# Fitting a nanobody to an acidic, helical surface of a Panacea domain

A surface that mixes carboxylates with hydrophobic side chains poses an awkward chemical problem: a binder must cover the greasy parts without stripping water from polar groups it cannot pair. Here that surface is a largely helical site on an antitoxin SocA-like Panacea domain-containing protein, and the binder is a nanobody. Every structure and binding effect described here is a computed prediction, not a measurement.

Target sequence: MNDKLKAVIKYIIDIKQVKDVTPKKLQKLLYYVQSWHLALTAESDEDDEIMSSLMFPVDFEAWVHGPVIPEVYTHFKDYRGTSIDCSGFEIDYKNFLNEDEISSIDEVIEVYGNFDGNQLETLSHNEQPWQEARLGLEPLESSHNIISTKTIFHFYGERLV

Starting nanobody: QVQLQESGGGLVQAGGSLRLSCAKSGRGAGIQGMGWFRQAPGKEREFVAAIRRRGGETNYADSVKGRFTILRDKGMNTAYLQMNSLEPEDTAVYYCAALDYSLRRGGLYEFWGQGTQVTVSS

Here is the predicted structure of the unmutated complex.
Amino acid sequence: MNDKLKAVIKYIIDIKQVKDVTPKKLQKLLYYVQSWHLALTAESDEDDEIMSSLMFPVDFEAWVHGPVIPEVYTHFKDYRGTSIDCSGFEIDYKNFLNEDEISSIDEVIEVYGNFDGNQLETLSHNEQPWQEARLGLEPLESSHNIISTKTIFHFYGERLV
Amino acid sequence: QVQLQESGGGLVQAGGSLRLSCAKSGRGAGIQGMGWFRQAPGKEREFVAAIRRRGGETNYADSVKGRFTILRDKGMNTAYLQMNSLEPEDTAVYYCAALDYSLRRGGLYEFWGQGTQVTVSS
């Protein structure tokens, strides 16, 4: 797990002290952090612009229960439905997150931080990026399909009115 | 906090040109655009020009179309107002403003510079 992603996770859990962060809730919060930061900062959907605007350089897959980073799933899966901790993350988040990134995380937590993982799953299921990656799949069919960052850019960016 | 500082104002004869700059500092992830406004003595502040972060779309007041051009750098750290064919009626204090977007509140021009004087003599 890269240090940038560890820094975001540590900031959410230790600094913002978001309550009841289960593995499912963490995945959805990470999805909304990445998605809204991309929408707020990218100026076009050109590949180089999108890549330079990501808070962390990992793909989300369209799993049955919403967007997931597989590496994050593997790391925290043993917590199951309990709240995770990041005591093993020996990093200072200030070395990896700039003020703009922190501002994006704060905005997302303000809106999404009080939802539980099931509520966040429901939100993501009603949004184009996850739905598009699931086209042609049965509702409970497993998938590793990548959620498009271009679709993320356009879907959330259109809400910046 | 976002801070805006204008520069480039001054005295110019009618028909002349000036270029205003607005430098943004501080965190700005929510900044979705920058604009120029002006206020002549005894008048209300009025819109002049704006440029959006996404796609770089521009908008101009009718009174300046064809004469003024708004530009920006990548990252929206600096906006410029190129003012050509200046008229005495363009005399005003010019303010830079940043359009800030909050996920809860939407977009507002919440951040303003202190202004720079432009005086066009006949």

Numbering runs sequentially along each chain rather than following an antibody scheme. Each mutant is built on, and compared with, the best design so far, which I call the parent sequence. Target residues are marked as such; all others belong to the nanobody.

## CDR1 and CDR3

The first mutant combines p.Arg27Tyr, p.Gln32Trp and p.Tyr101Leu. Arg27 rests against target Glu99, Gln32 hydrogen-bonds to the backbone of target Leu40, and Tyr101 bonds to the backbone of target Arg159 while lying against target Leu160. Predicted binding drops sharply. No reliable pose emerges, so although lost polar contacts are a plausible cause, no single substitution can be blamed.

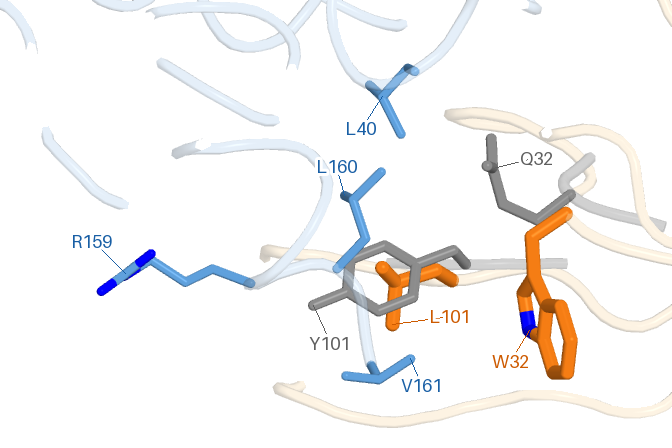
The p.Tyr101Leu and p.Gln32Trp substitutions near target Leu40, Arg159, Leu160 and Val161, with old side chains gray, new ones orange and target residues blue. Dashes in these pictures mark polar contacts in a single prediction; a bond that most other predictions lack is treated as absent in the text.

In p.Ala29Leu, the original alanine sits against target Asp100 and hydrogen-bonds to it through its backbone. The mutant is predicted to be a better binder than the parent sequence. Leucine spreads across target Thr41, Asp100, Ser103 and Ser104, while Tyr101 gains contact with target Leu40 and Leu108 with target Leu160. The extra burial probably outweighs the loss of the backbone bonds from positions 28 and 29 to target Asp100. Leu29 is carried forward.

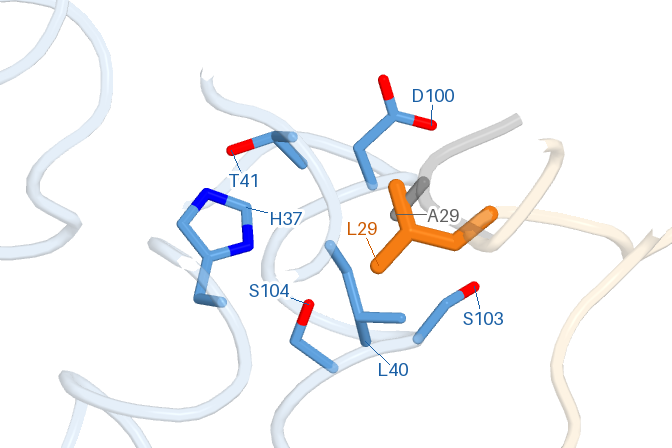
The p.Ala29Leu substitution with target His37, Leu40, Thr41, Asp100, Ser103 and Ser104.

Gly107 in CDR3 has no persistent contact with the target. Placed in the parent sequence, p.Gly107Leu shifts predicted binding very unfavorably. The leucine only grazes target Leu160 and Val161, and neighboring Leu108 loses its hold on target Leu160. In this background, the added bulk seems to disturb existing packing while supplying little of its own.

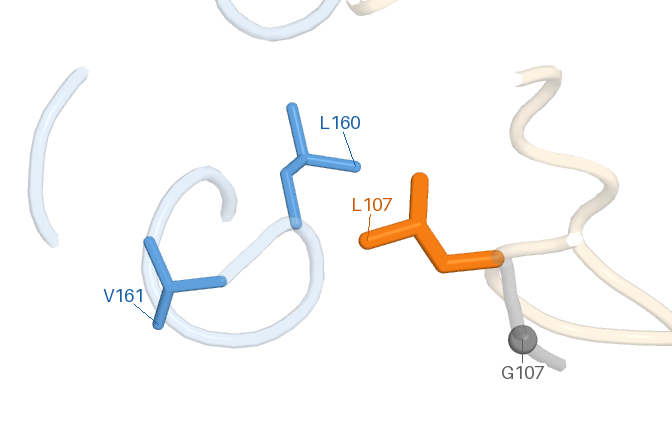
The p.Gly107Leu substitution beside target Leu160 and Val161.

## CDR2 and the neighboring loops

Next come p.Gly55Asn, p.Ser102Gly and p.Leu103Met together. Gly55 shares a main-chain hydrogen bond with target Glu43, Ser102 brushes target Glu107, and Leu103 nestles among target Trp36, Glu107, Val108 and Val111, its backbone bonded to that glutamate. Modelled binding falls steeply. Asn55 keeps its bond, but the pose shifts, leaving Gly102 and Met103 with only glancing contact at target Val161. I suspect the loss of the leucine's hydrophobic seat, though this mutant does not isolate it.

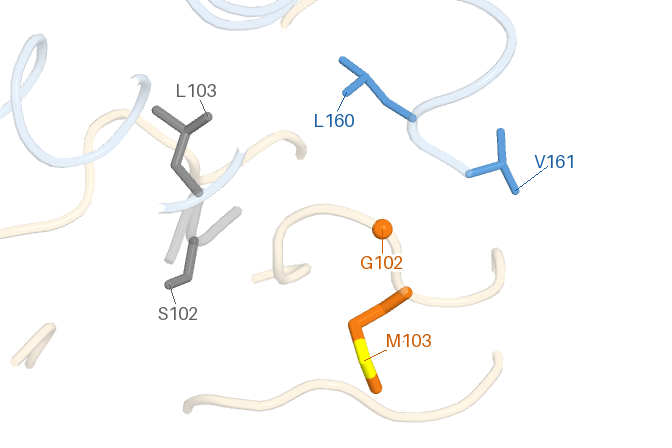
The p.Leu103Met and p.Ser102Gly substitutions near target Leu160 and Val161, with the old binder laid onto the new pose.

Another mutant joins p.Arg53Lys, p.Gly55Thr and p.Ser102Thr. Arg53 lies against target Thr41 and bonds to its backbone, while Gly55 and Ser102 meet target Glu43 and Glu107 as before. In the model, this looks like a worse binder than the parent sequence. Lys53 bonds instead to the backbone of target Leu40 and contacts target Glu43, and Thr102 settles against target Glu107. However, Thr55 loses the main-chain bond, and Arg54 loses its bonds to the backbone of target Ala39 and Phe153. The combination appears to unsettle CDR2's hydrogen bonding even though its charge is preserved.

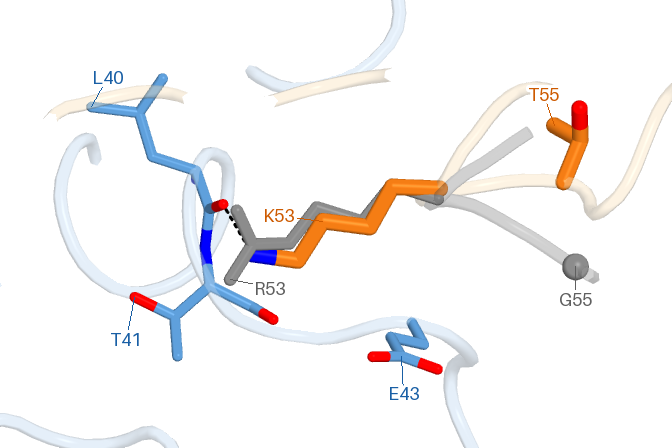
The p.Arg53Lys and p.Gly55Thr substitutions with target Leu40, Thr41 and Glu43.

Arg54 itself, besides making those backbone bonds, lies against target Phe153 and Gly157. The substitution p.Arg54Val moves predicted binding strongly for the worse. Valine still contacts target Phe153, but its side chain cannot donate hydrogen bonds, and Arg53 also loses its bond to target Thr41. Hydrophobic contact alone does not seem to replace a guanidinium that reaches the target's main chain.

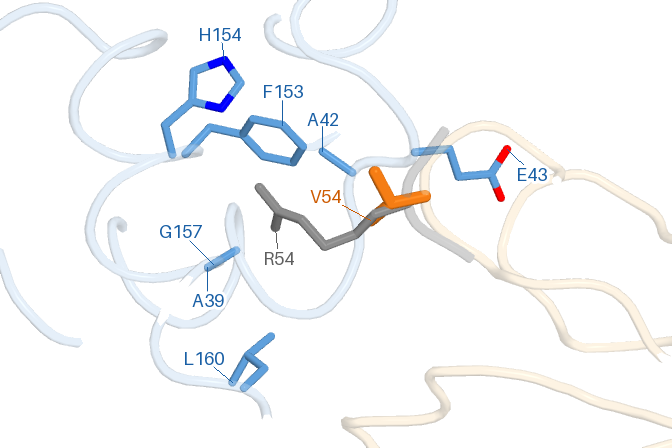
The p.Arg54Val substitution among target Ala39, Ala42, Glu43, Phe153, His154, Gly157 and Leu160.

With p.Arg54Thr, the same arginine and its contacts are exchanged for a small polar residue. Computed binding drops, though less severely than with valine. Threonine merely skims target Ala42, Glu43 and Phe153, while Arg53 picks up bonds to the backbone of target Ala39 and Ala42, perhaps softening the loss. Both replacements are probably too short to do arginine's job.

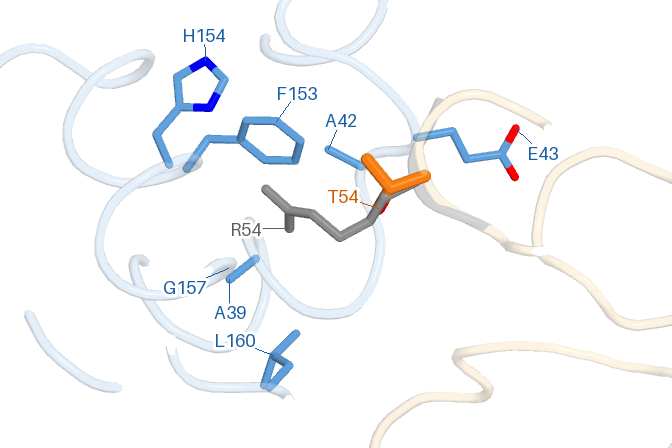
The p.Arg54Thr substitution among target Ala39, Ala42, Glu43, Phe153, His154, Gly157 and Leu160.

Next door, p.Arg53Gly removes the side chain that rests on target Thr41 and bonds to its backbone. This mutant is predicted to be a far worse binder than the parent sequence. The model cannot place it with confidence, which suggests that Arg53 helps fix the nanobody's orientation, although glycine may also loosen the loop.

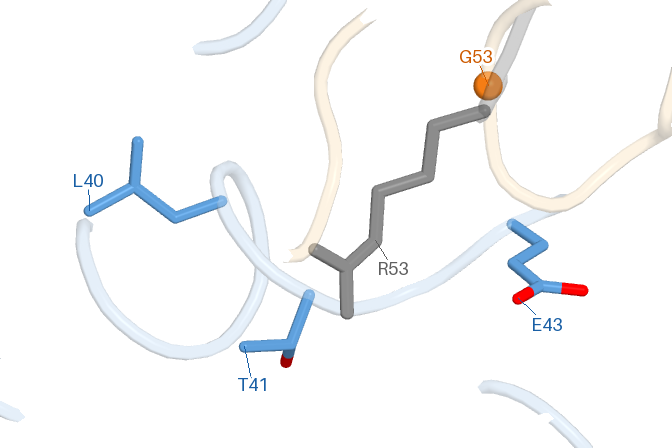
The p.Arg53Gly substitution near target Leu40, Thr41 and Glu43, with the mutant laid onto the earlier design's pose.

## The target's acidic helix and C-terminus

The following mutant carries p.Leu29Ala, p.Arg104Asn and p.Gly107Leu. Leu29 covers target Thr41, Asp100, Ser103 and Ser104, Arg104 leans on target Glu110, and Gly107 makes no lasting contact. Together the substitutions shift predicted binding favorably. Gly28 and Ala29 recover their backbone bonds to target Asp100, Asn104 hydrogen-bonds to target Glu110, and Leu107 now sits against target Val161, though Leu108 again lets go of target Leu160. All three are carried forward. None can take sole credit, but two run against earlier single-substitution results, so their value evidently depends on context.

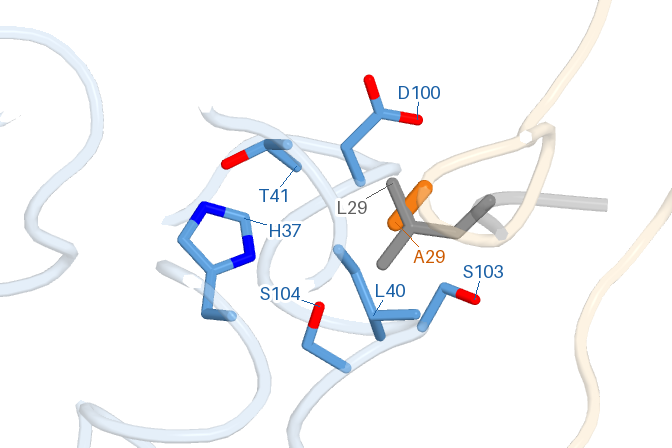
The p.Leu29Ala substitution with target His37, Leu40, Thr41, Asp100, Ser103 and Ser104.

In p.Gly28Asn, the residue replaced bonds to target Asp100 through its backbone. Predicted binding rises. Asparagine keeps that bond, the backbone of Gln1 gains one to target Glu99, and Arg53 gains one to the backbone of target Leu40. Against this, Gly55 loses its bond to target Glu43 and Arg54 its contact with target Gly157. The new side chain adds no clear contact, so it may act by steadying the loop. Asn28 joins the parent sequence.

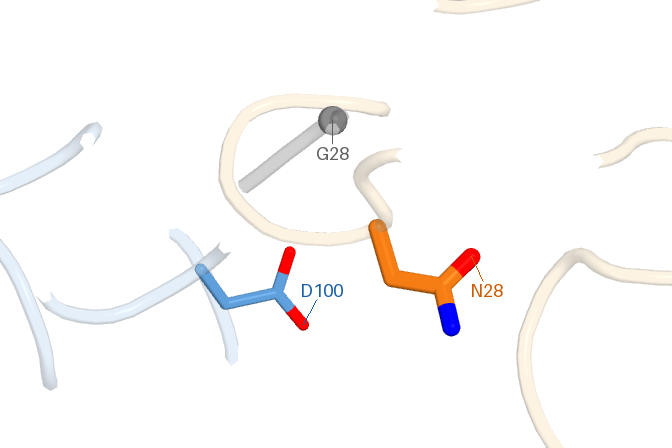
The p.Gly28Asn substitution beside target Asp100.

Gly26, the site of p.Gly26Gln, only brushes target Glu99. The mutant looks like a weaker binder than the parent sequence in the prediction. Glutamine comes no closer, and although Arg27 gains a salt bridge to target Asp100, Gln1 and Gly30 lose their backbone bonds to target Glu99 and Leu40, respectively. A small change in CDR1's path is the likely explanation.

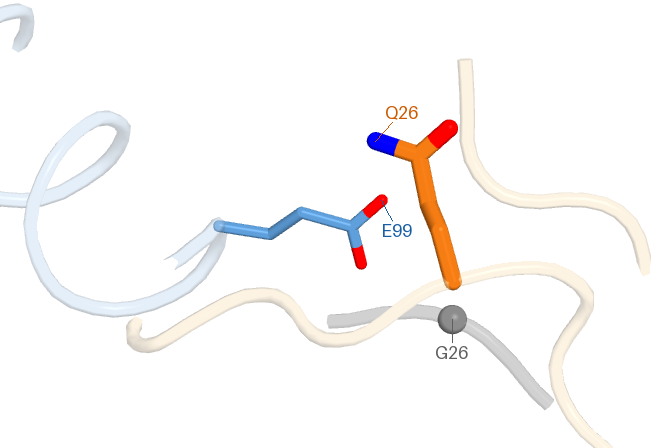
The p.Gly26Gln substitution beside target Glu99.

## The main chain around target Leu40

Gln32 bonds to the backbone of target Leu40 and lies against target Leu160. Introducing p.Gln32Lys shifts modelled binding heavily in the unfavorable direction. Lysine keeps both contacts and adds a bond to the backbone of target Ala39, so its own contacts do not explain the result. Arg53, however, loses its bond to target Leu40 and its packing against target Thr41, possibly because another positive charge now competes for the same stretch of main chain.

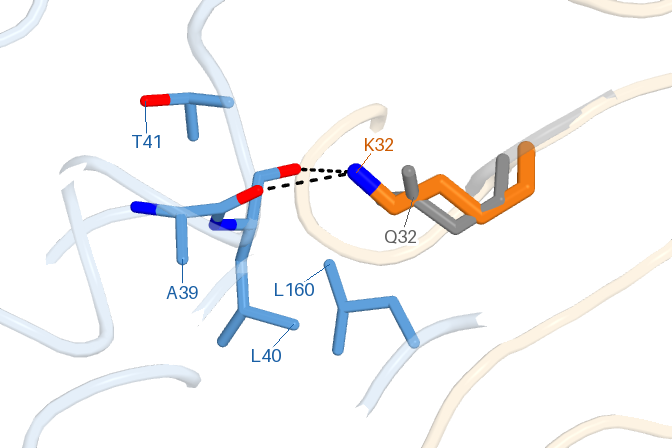
The p.Gln32Lys substitution with target Ala39, Leu40, Thr41 and Leu160.

Now p.Arg53Gly is paired with p.Asn104Asp and p.Leu107Ile. Here Arg53 bonds to the backbone of target Leu40 and Thr41 and forms a salt bridge with target Glu43. Asn104 grazes target Glu107, Glu110 and Val111, and Leu107 rests on target Val161. Computed binding falls a long way, and no dependable pose is found. Removing Arg53 alone had the same effect earlier, and an aspartate near the target's glutamates may add repulsion.

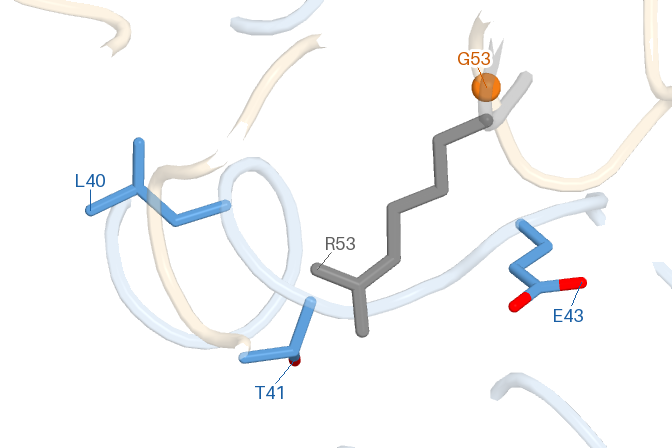
The p.Arg53Gly substitution near target Leu40, Thr41 and Glu43, with the mutant laid onto the earlier design's pose.

The substitution p.Gly30Pro replaces a glycine whose main chain hydrogen-bonds to that of target Leu40. This is predicted to be a much poorer binder than the parent sequence. Proline makes only slight contact with target Leu40 and Asp100, and the backbone bonds at Gly30, Asn28 and Gln1 all disappear. Its ring restricts the backbone and removes the amide hydrogen, either of which could upset this close approach.

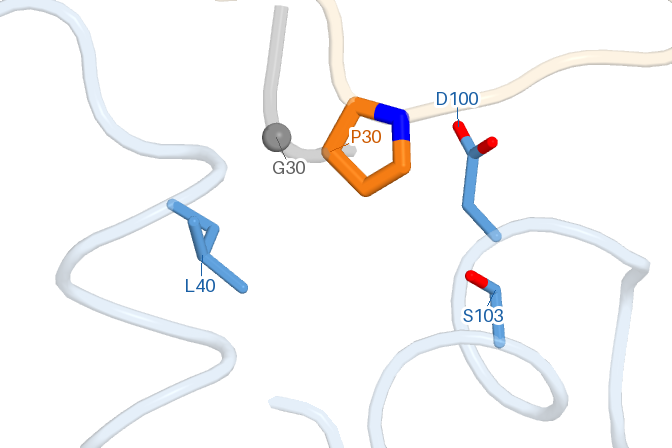
The p.Gly30Pro substitution with target Leu40, Asp100 and Ser103.

A further mutant combines p.Asn28Pro, p.Arg52Gly and p.Gly55Ser. Asn28's backbone bonds to target Asp100, Arg52 bonds to the backbone of target Leu160, and Gly55 skims target Glu43. The set shifts predicted binding markedly for the worse. Pro28, lacking an amide hydrogen, only grazes target Asp100, while Gly52 and Ser55 keep no stable contact. Gly30 and Arg53 also lose their bonds to target Leu40, so the damage probably spans both loops.

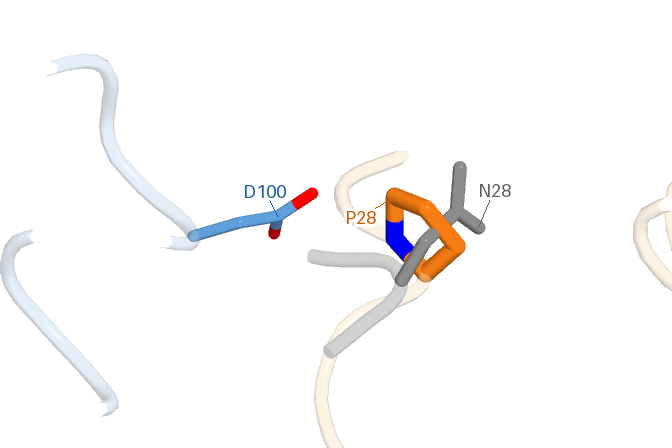
The p.Asn28Pro substitution beside target Asp100.

Consider p.Gly30Thr with p.Gln32Asp and p.Tyr101Asp. Gly30 and Gln32 both bond to the backbone of target Leu40, Gln32 also touches target Leu160, and Tyr101 lies among target Trp36, Leu40, Arg159 and Leu160. Binding drops greatly in the model, which offers no trustworthy pose. The effects cannot be separated, but carboxylates are poor partners for either backbone carbonyls or a hydrophobic patch.

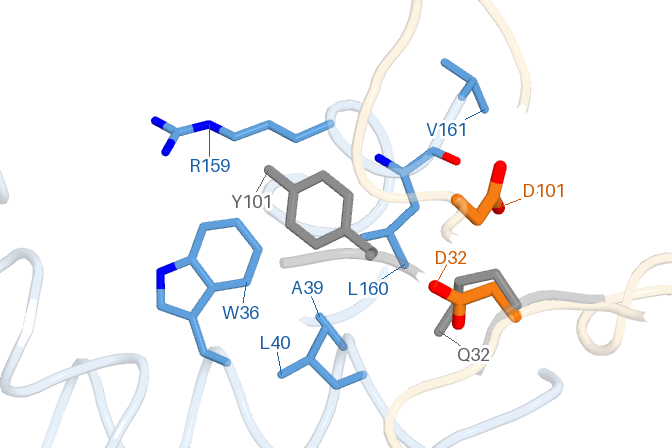
The p.Tyr101Asp and p.Gln32Asp substitutions near target Trp36, Ala39, Leu40, Arg159, Leu160 and Val161, with the mutant laid onto the earlier design's pose.

With p.Gly30Phe, the glycine bonded to target Leu40 becomes an aromatic residue. The mutant looks like a worse binder than the parent sequence, by prediction. The ring lies against target Leu40, Ser104 and Glu107, but the main-chain bond is gone, and Arg53 loses both its bond to target Leu40 and its salt bridge with target Glu43. Taken with the proline result, this suggests that glycine's small size and backbone freedom matter more than added packing.

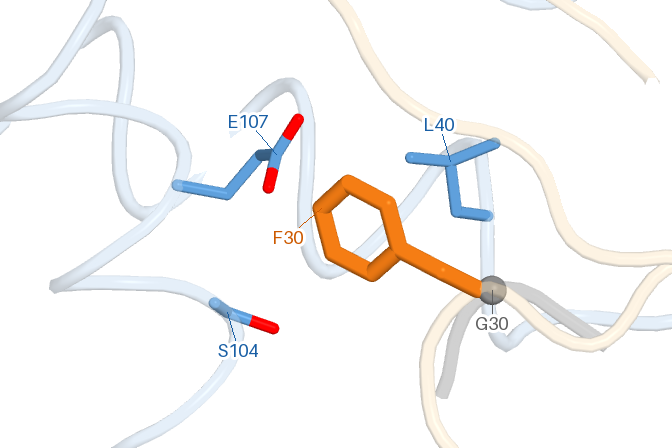
The p.Gly30Phe substitution with target Leu40, Ser104 and Glu107.

## What this target wants

The best design overall differs from the start by p.Gly28Asn, p.Arg104Asn and p.Gly107Leu. It is predicted to bind far better than the starting nanobody, and its interface is modelled with confidence.

Final nanobody: QVQLQESGGGLVQAGGSLRLSCAKSGRNAGIQGMGWFRQAPGKEREFVAAIRRRGGETNYADSVKGRFTILRDKGMNTAYLQMNSLEPEDTAVYYCAALDYSLNRGLLYEFWGQGTQVTVSS

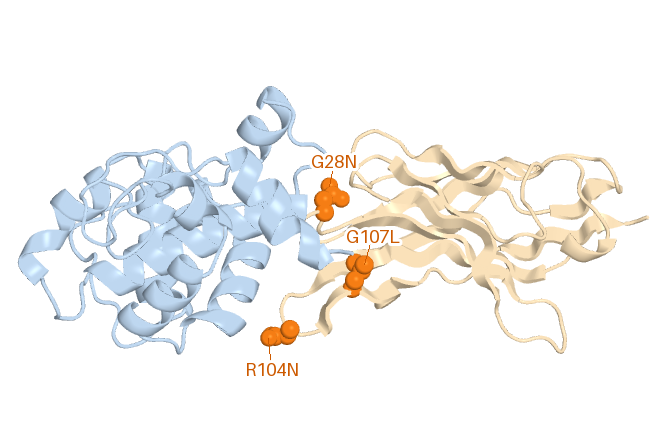
The whole final complex, with the target pale blue, the nanobody pale orange and the side chains that differ from the start as orange spheres.

The predictions favor hydrogen-bond donors that reach the target's main chain. Long arginines suit positions 53 and 54, the former serving target Leu40 and Thr41 and pairing with target Glu43, the latter serving target Ala39 and Phe153. Position 32 does best with neutral glutamine. Arg52 bonds to the backbone of target Leu160, although its contribution is never isolated.

In CDR1, they favor a backbone that can approach closely, with Asn28 and Ala29 bonded to target Asp100 and Gly30 to target Leu40. In CDR3, the favored design lays aromatic Tyr101 across target Trp36, Leu40 and Leu160, seats aliphatic Leu103 among target Trp36, Val108 and Val111, and bonds Ser102 to target Glu107. These CDR3 roles rest on modelled contacts and combined substitutions, and Leu107 is favored only in company with Ala29 and Asn104.

The predictions argue against shortening Arg53 or Arg54, replacing Gly26 or Gly30 with larger residues, and putting proline into this stretch of CDR1. Both mutants with new aspartates fare poorly, but so does lysine at position 32. Even on this acidic surface, positive charge appears to help only where it fits the surrounding hydrogen bonds.